# Antibody substitutions against a DUF3194 domain-containing protein

Our target is a DUF3194 domain-containing protein, whose residues carry no prefix: MPTDETVVETAAEAAQEFVFSRLRRSDVDDLDVTVTFEDGVLTVDVYVLAPDVDEDVETIADDAALTAQSAVDDLFSE

Our starting antibody Fv has heavy (H:) and light (L:) chains, each numbered sequentially: VH: EVQLVESGGGLVQPGRSLRLSCAASGFTSDYYRSHWVRQAPGKGLEWVSGISQSEAVIGYADSVKGRFTISRDNAKNSLYLQMNSLRAEDTALYYCAKRYFSFLEDEPGVEVWGQGTMVTVSS VL: DIQMTQSPSSVSASVGDRVTITCRATQGIIVLLAWYQQKPGKAPKLLIYAGDRLQSGVPSRFSGSGSGTDFTLTISSLQPEDFATYYCQQQFSSPFTFGGGTKVEIK

The predicted pose of the binder on its target:
Amino acid sequence: MPTDETVVETAAEAAQEFVFSRLRRSDVDDLDVTVTFEDGVLTVDVYVLAPDVDEDVETIADDAALTAQSAVDDLFSE
Amino acid sequence: EVQLVESGGGLVQPGRSLRLSCAASGFTSDYYRSHWVRQAPGKGLEWVSGISQSEAVIGYADSVKGRFTISRDNAKNSLYLQMNSLRAEDTALYYCAKRYFSFLEDEPGVEVWGQGTMVTVSS
Amino acid sequence: DIQMTQSPSSVSASVGDRVTITCRATQGIIVLLAWYQQKPGKAPKLLIYAGDRLQSGVPSRFSGSGSGTDFTLTISSLQPEDFATYYCQQQFSSPFTFGGGTKVEIK
């Protein structure tokens, strides 16, 4: 059984990896991944500040959150 | 510069065990995901197992679940695949691969593959 | 498990041709698809990750597109060194399955 700490770490790791798969580190002014896991409910919010890129940063942030959700789902798939 | 070298392959009888190793050299502390991928002679690629940076997320292909165990030793910069109850269909060239991210690099992710180690399971 | 259907299984083409390879997932994977090139006797080489991101050192004639379930690798002008087998892999949900591969061979 994964601990709450493991769930939060897994989600944060996956979200960060996704953002930097889409954006160069030097183009990202701020990245904030907020993860809560309370009463079996996972909440992932991703904030990305990258004012100089042409990419749709809001979509990248949303996809990072979905990626984090999938990584946590993999923890529980048995 | 990161290099990966697999070892531990060989010819074994069905039902026996082997342990594959993947030794990393260079800057290995920044990798995020490590994988074993195999390729049977003349066939396509099959993902076998993976382990995340945190080691919290471990996955196996259905064909190997319960028989294979992935692990790593950070002190030795090594990835392992323990293969038990080997079957003829496990015969393949086994690659290790690492996708890593370095805060010193301005490019997203770098992926490195070894050259593979051959496992032959035959009577 | 997510299955990846890759087509065509092979294509015969000439140097200079535009080659398109498709990959379809059985469920949505957002953009978490990678494309690999493999030549005989060699380890696979990552070309494209995250759907459309070109790996460092890969020529710009390679491009990826798609999201959700349908993805495409395009080689805009085929070169002699591009005759190889190409694989897609979804990287969204474990197990991280590969497509069956597409062999690009000289006509």

Nothing here is measured; every structure and outcome is a prediction.

## Round 1: H:A56I + L:I30D

We begin with H:A56I + L:I30D, and computed binding goes down sharply. H:A56 only grazes T6, T10 and L75, while L:I30 rests against F18 and D63. The variant has no reliable pose, so we can only infer a cause: aspartate may be repelled by D63 and cover F18 poorly. We keep the starting design as the parent sequence.

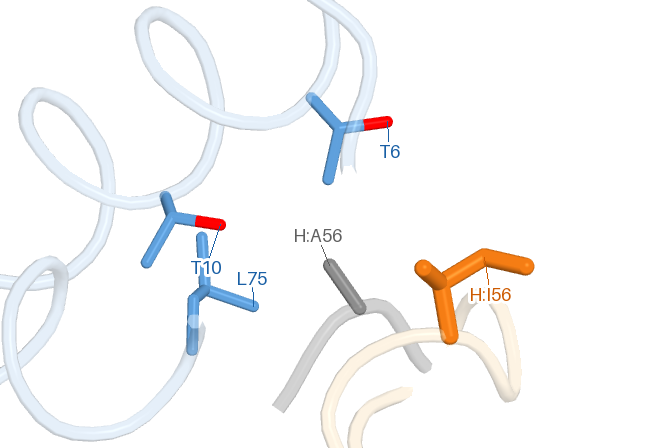
H:A56I is overlaid on the earlier pose near T6, T10 and L75, with the old side chain gray, the new one orange and target residues blue. In every panel, a dashed line is a polar contact in that particular model; the text counts only contacts that most of the models share.

## Round 2: H:V57I + L:D52Y

This pair is predicted to destabilize the complex greatly. In CDR-H2, H:I57 keeps valine's contact with T10 but loses L75. L:Y52 hydrogen-bonds to R22 and packs against it, but being neutral, it cannot preserve aspartate's salt bridge. The backbone bond from L:A50 to R22 also goes, and a new bond between H:S54 and E13 apparently cannot compensate.

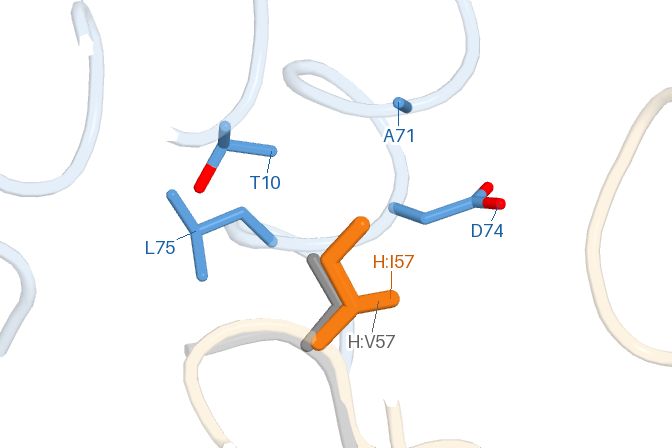
H:V57I is shown with T10, A71, D74 and L75.

## Round 3: H:F101L + H:L104F

With these CDR-H3 substitutions, computed binding stays about level. H:F101 only brushes R25, whereas leucine packs against F20. Neither side chain at H:104 touches the target steadily. The added hydrophobic contact comes without a clear gain, so the parent sequence stands.

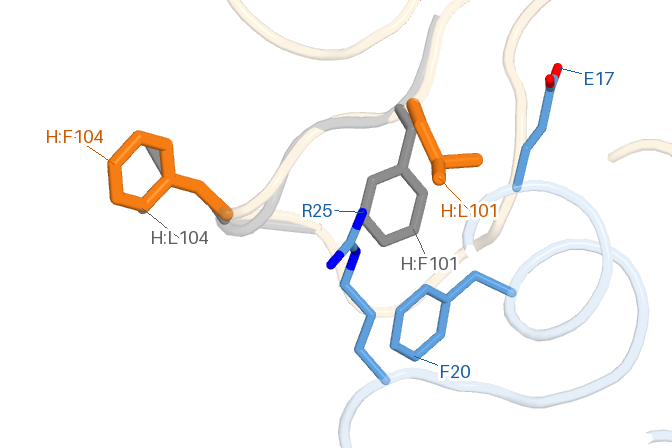
H:F101L and H:L104F appear with E17, F20 and R25.

## Round 4: H:D106E + L:V31E

Computed binding goes down steeply with these two glutamates. In the parent sequence, H:D106 forms a salt bridge with R24 and hydrogen bonds with S26, and L:V31 lies against F18 and R22. No dependable pose emerges. The longer acid may misalign those bonds, or a charge may be unwelcome beside the F18 ring.

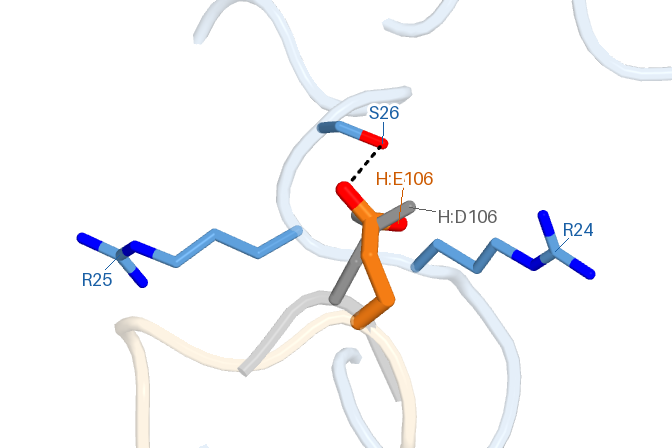
H:D106E is drawn beside R24, R25 and S26.

## Round 5: H:R33L + L:Y49N

Next, H:R33L + L:Y49N is predicted to destabilize the complex severely. H:R33, in CDR-H1, packs against E17 and pairs with its charge, while the framework residue L:Y49 leans on S21. Leucine cannot make that salt bridge, and asparagine offers less surface than tyrosine. Either could matter, but the variant's placement is too uncertain to tell.

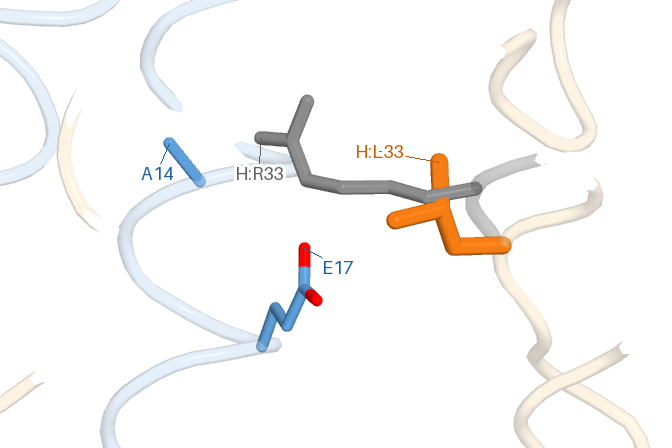
H:R33L is shown near A14 and E17.

## Round 6: H:F103Y + L:R53I

Here computed binding goes down by a wide margin. H:Y103 settles against R25, which phenylalanine hardly reaches. L:I53 still packs on R22, but lacks arginine's hydrogen bond to the R22 backbone and its salt bridge with E55. Those bonds seem to outweigh the cost of placing two arginines close together. Contacts from H:P108 to F20 and from L:V31 to R22 also disappear.

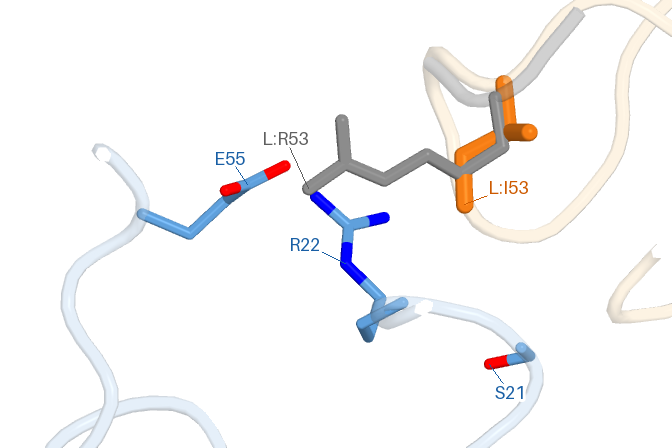
L:R53I appears with S21, R22 and E55.

## Round 7: L:D52E + L:F92W

These conservative substitutions are predicted to destabilize the complex strongly. L:D52 pairs with R22, and L:F92, in CDR-L3, meets S70 through packing and a backbone hydrogen bond. Both replacements keep their chemical class but are larger. Size may therefore matter at one site or both, though we have no trustworthy pose to check.

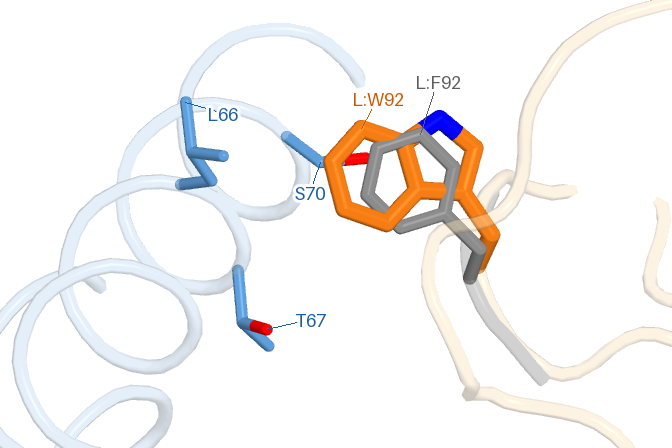
L:F92W is drawn with L66, T67 and S70.

## Round 8: H:D106Y + L:S94D

For this combination, computed binding goes far down. H:Y106 only skims R24 and S26, giving up aspartate's salt bridge and hydrogen bonds. L:D94 retains the backbone bond to D74 and adds packing, but brings two negative charges together. H:R33 also lets go of E17, which H:Y32 now touches. Lost charge pairs and new repulsion plausibly both contribute.

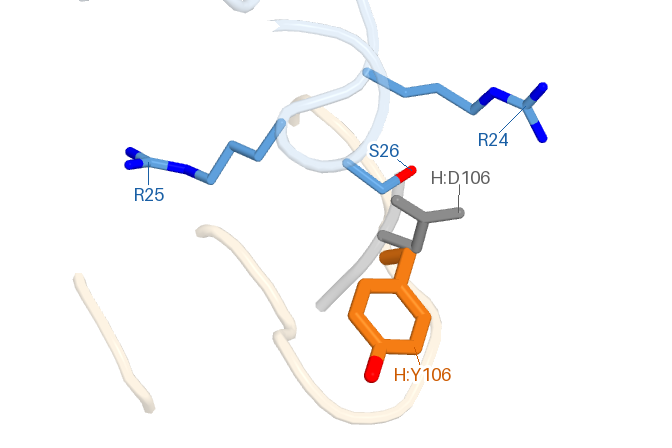
H:D106Y is shown beside R24, R25 and S26.

## Round 9: H:P108Q + L:R53Y

A large destabilization is predicted for H:P108Q + L:R53Y. Proline rests on F20 and S21, whereas glutamine lies along R22, L23 and R24 and bonds to the R22 backbone. L:Y53, like isoleucine earlier, keeps only the packing on R22. L:I30 gains L66, while L:V31 loses R22. Both replacements of L:R53 forfeit the E55 salt bridge, suggesting that this charge pair is valuable.

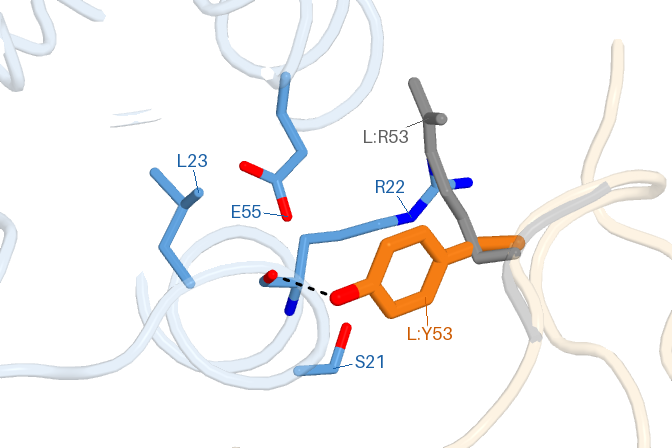
L:R53Y appears with S21, R22, L23 and E55, with the old binder overlaid on the new pose.

## Round 10: H:S52A + L:I30N

With H:S52A + L:I30N, computed binding goes down markedly. H:S52 has no lasting target contact, while L:I30 covers F18 and D63. The variant cannot be placed with confidence. Asparagine is neutral, so repulsion from D63 cannot explain this result. Lost hydrophobic packing might, as might an indirect effect of the alanine.

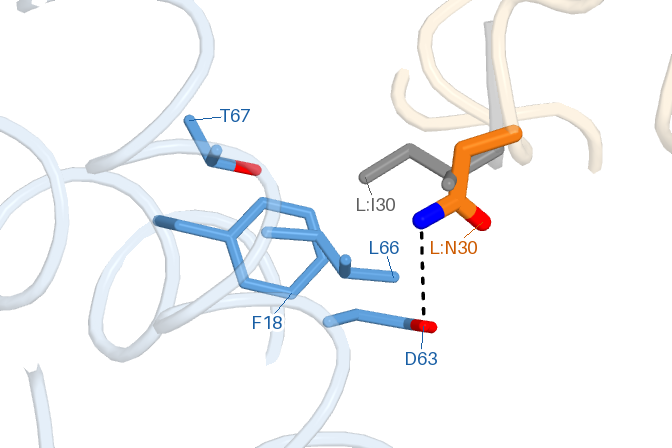
L:I30N is drawn with F18, D63, L66 and T67.

## Round 11: H:F103D + L:V31D

The two aspartates are predicted to destabilize the complex substantially. Each makes a salt bridge, H:D103 with R25 and L:D31 with R22. However, L:D31 gives up valine's packing on F18 and R22 and sits near the acidic D63. The pose shifts, and packing on E17, F20 and S21 is lost. New salt bridges, we infer, need not repay a disturbed fit.

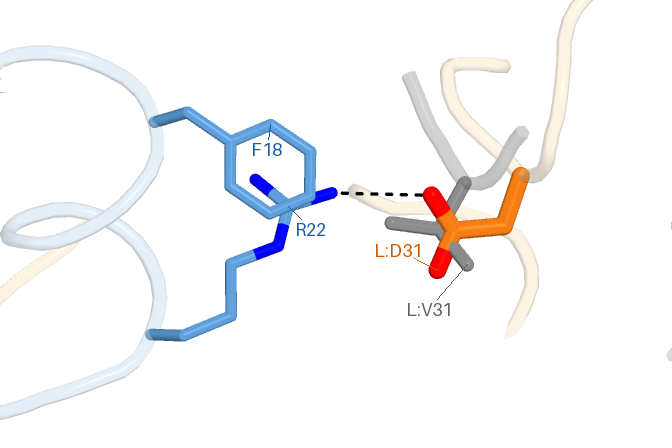
L:V31D is shown with F18 and R22.

## Round 12: H:R33L + L:I30L

Computed binding goes down heavily for this pairing. Leucine at H:33 again removes the charge facing E17. At L:30 it stays hydrophobic but branches differently, which might alter the fit against F18. No reliable pose results, and since H:R33L has already accompanied a large loss, we learn little about L:I30L itself.

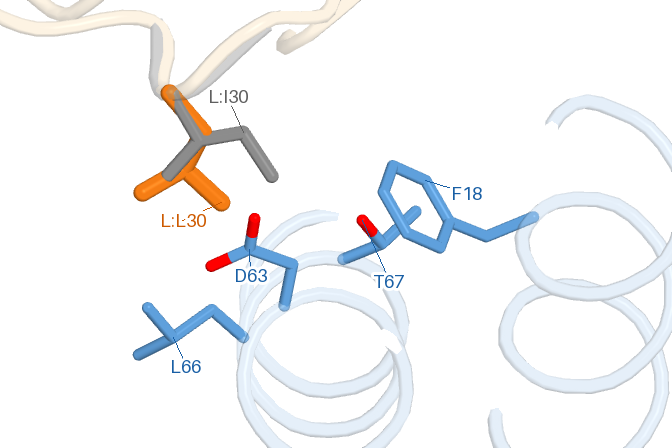
L:I30L is overlaid on the earlier pose near F18, D63, L66 and T67.

## Round 13: H:L104D + L:I29V

With H:L104D + L:I29V, computed binding goes up. Neither position touches the target steadily, before or after, so the contacts do not explain the gain. Aspartate might suit a loop near the positive R25, or valine might adjust CDR-L1 from within, but these are guesses. Both substitutions enter the parent sequence.

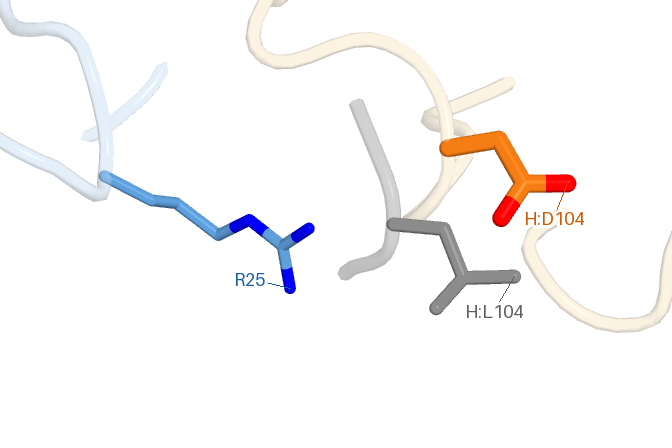
H:L104D is drawn near R25.

## Round 14: H:I58L + H:R99S

This pair is predicted to stabilize the complex. H:58 exchanges a glancing contact with E78 for one with D74, and H:99 has no steady contact as either residue. H:D106 even loses its packing on S26. The contacts offer no clear reason, though removing a bulky arginine could let CDR-H3 settle differently. We carry both forward.

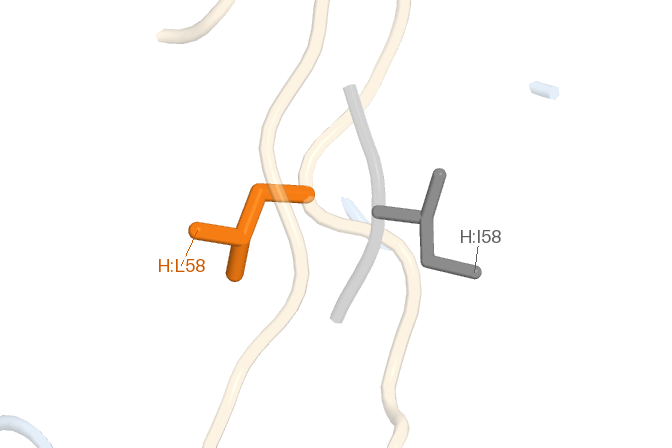
H:I58L is shown with no target residue close enough to draw.

## Round 15: H:S29F + H:A56V

Computed binding goes up with H:S29F + H:A56V. Alanine only grazes T10 and L75, whereas valine packs against T6, plausibly suiting threonine's methyl group. H:29 has no steady target contact before or after. Elsewhere, H:Q53 gains a hydrogen bond to E13, H:F103 packs on E13, and H:E105 packs on R25, while the salt bridge between H:D106 and R24 is lost. We cannot divide the credit, and both substitutions join the parent sequence.

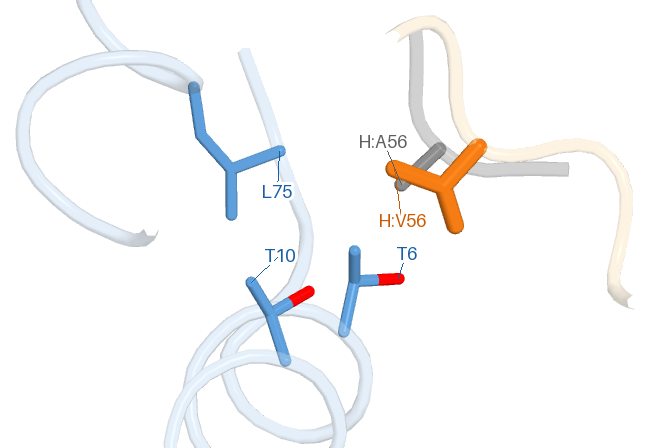
H:A56V appears with T6, T10 and L75.

## Round 16: H:R33Y + L:L32M

These substitutions are predicted to destabilize the complex considerably. Tyrosine cannot replace the salt bridge from H:R33 to E17, and flexible methionine may fit less snugly than L:L32 against F18 and T67. The variant's pose is too uncertain to confirm either idea, and we keep the parent sequence.

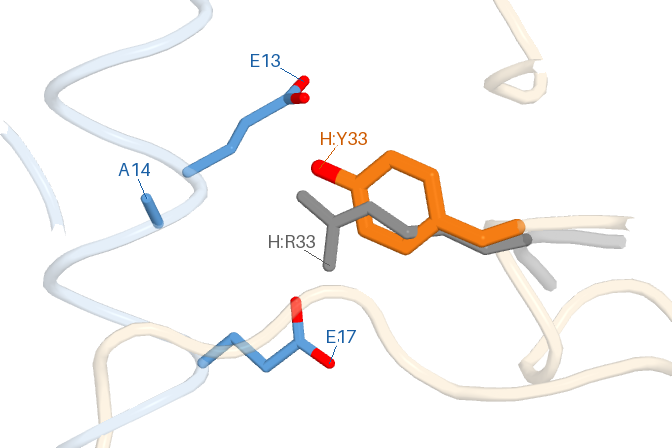
H:R33Y is overlaid on the earlier pose near E13, A14 and E17.

## The resulting design

The best design comes from round 15 and carries H:S29F + H:A56V + H:I58L + H:R99S + H:L104D + L:I29V. Its interface is confidently modelled, and its computed binding is far above the start.

Its sequence is: VH: EVQLVESGGGLVQPGRSLRLSCAASGFTFDYYRSHWVRQAPGKGLEWVSGISQSEVVLGYADSVKGRFTISRDNAKNSLYLQMNSLRAEDTALYYCAKSYFSFDEDEPGVEVWGQGTMVTVSS VL: DIQMTQSPSSVSASVGDRVTITCRATQGVIVLLAWYQQKPGKAPKLLIYAGDRLQSGVPSRFSGSGSGTDFTLTISSLQPEDFATYYCQQQFSSPFTFGGGTKVEIK

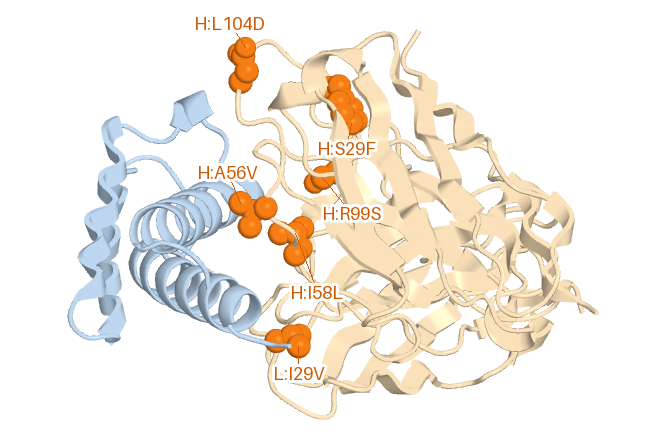
The whole final complex shows the target in pale blue, the binder in pale orange and side chains that differ from the start as orange spheres.

## What this target wants

The predictions favor aliphatic side chains around F18: L:I30, L:V31 and L:L32. They also favor complementary charges, with H:R33 facing E17, L:D52 facing R22, and L:R53 reaching E55. Backbone hydrogen bonds from L:A50, L:F92 and L:S94 hold R22, S70 and D74, while the aromatic L:Y49 covers S21.

On the heavy chain, the best model adds a small branched side chain against T6, at H:V56, and glutamine and phenylalanine against E13, at H:Q53 and H:F103. The predicted gains all come from changing positions with little or no prior target contact.

The predictions argue against polar or acidic replacements beside F18, acids near D63 or D74, and neutral replacements at those three charge pairs. Even modest enlargement of an established contact deserves caution. Because every substitution comes with a partner, each of these preferences remains an inference.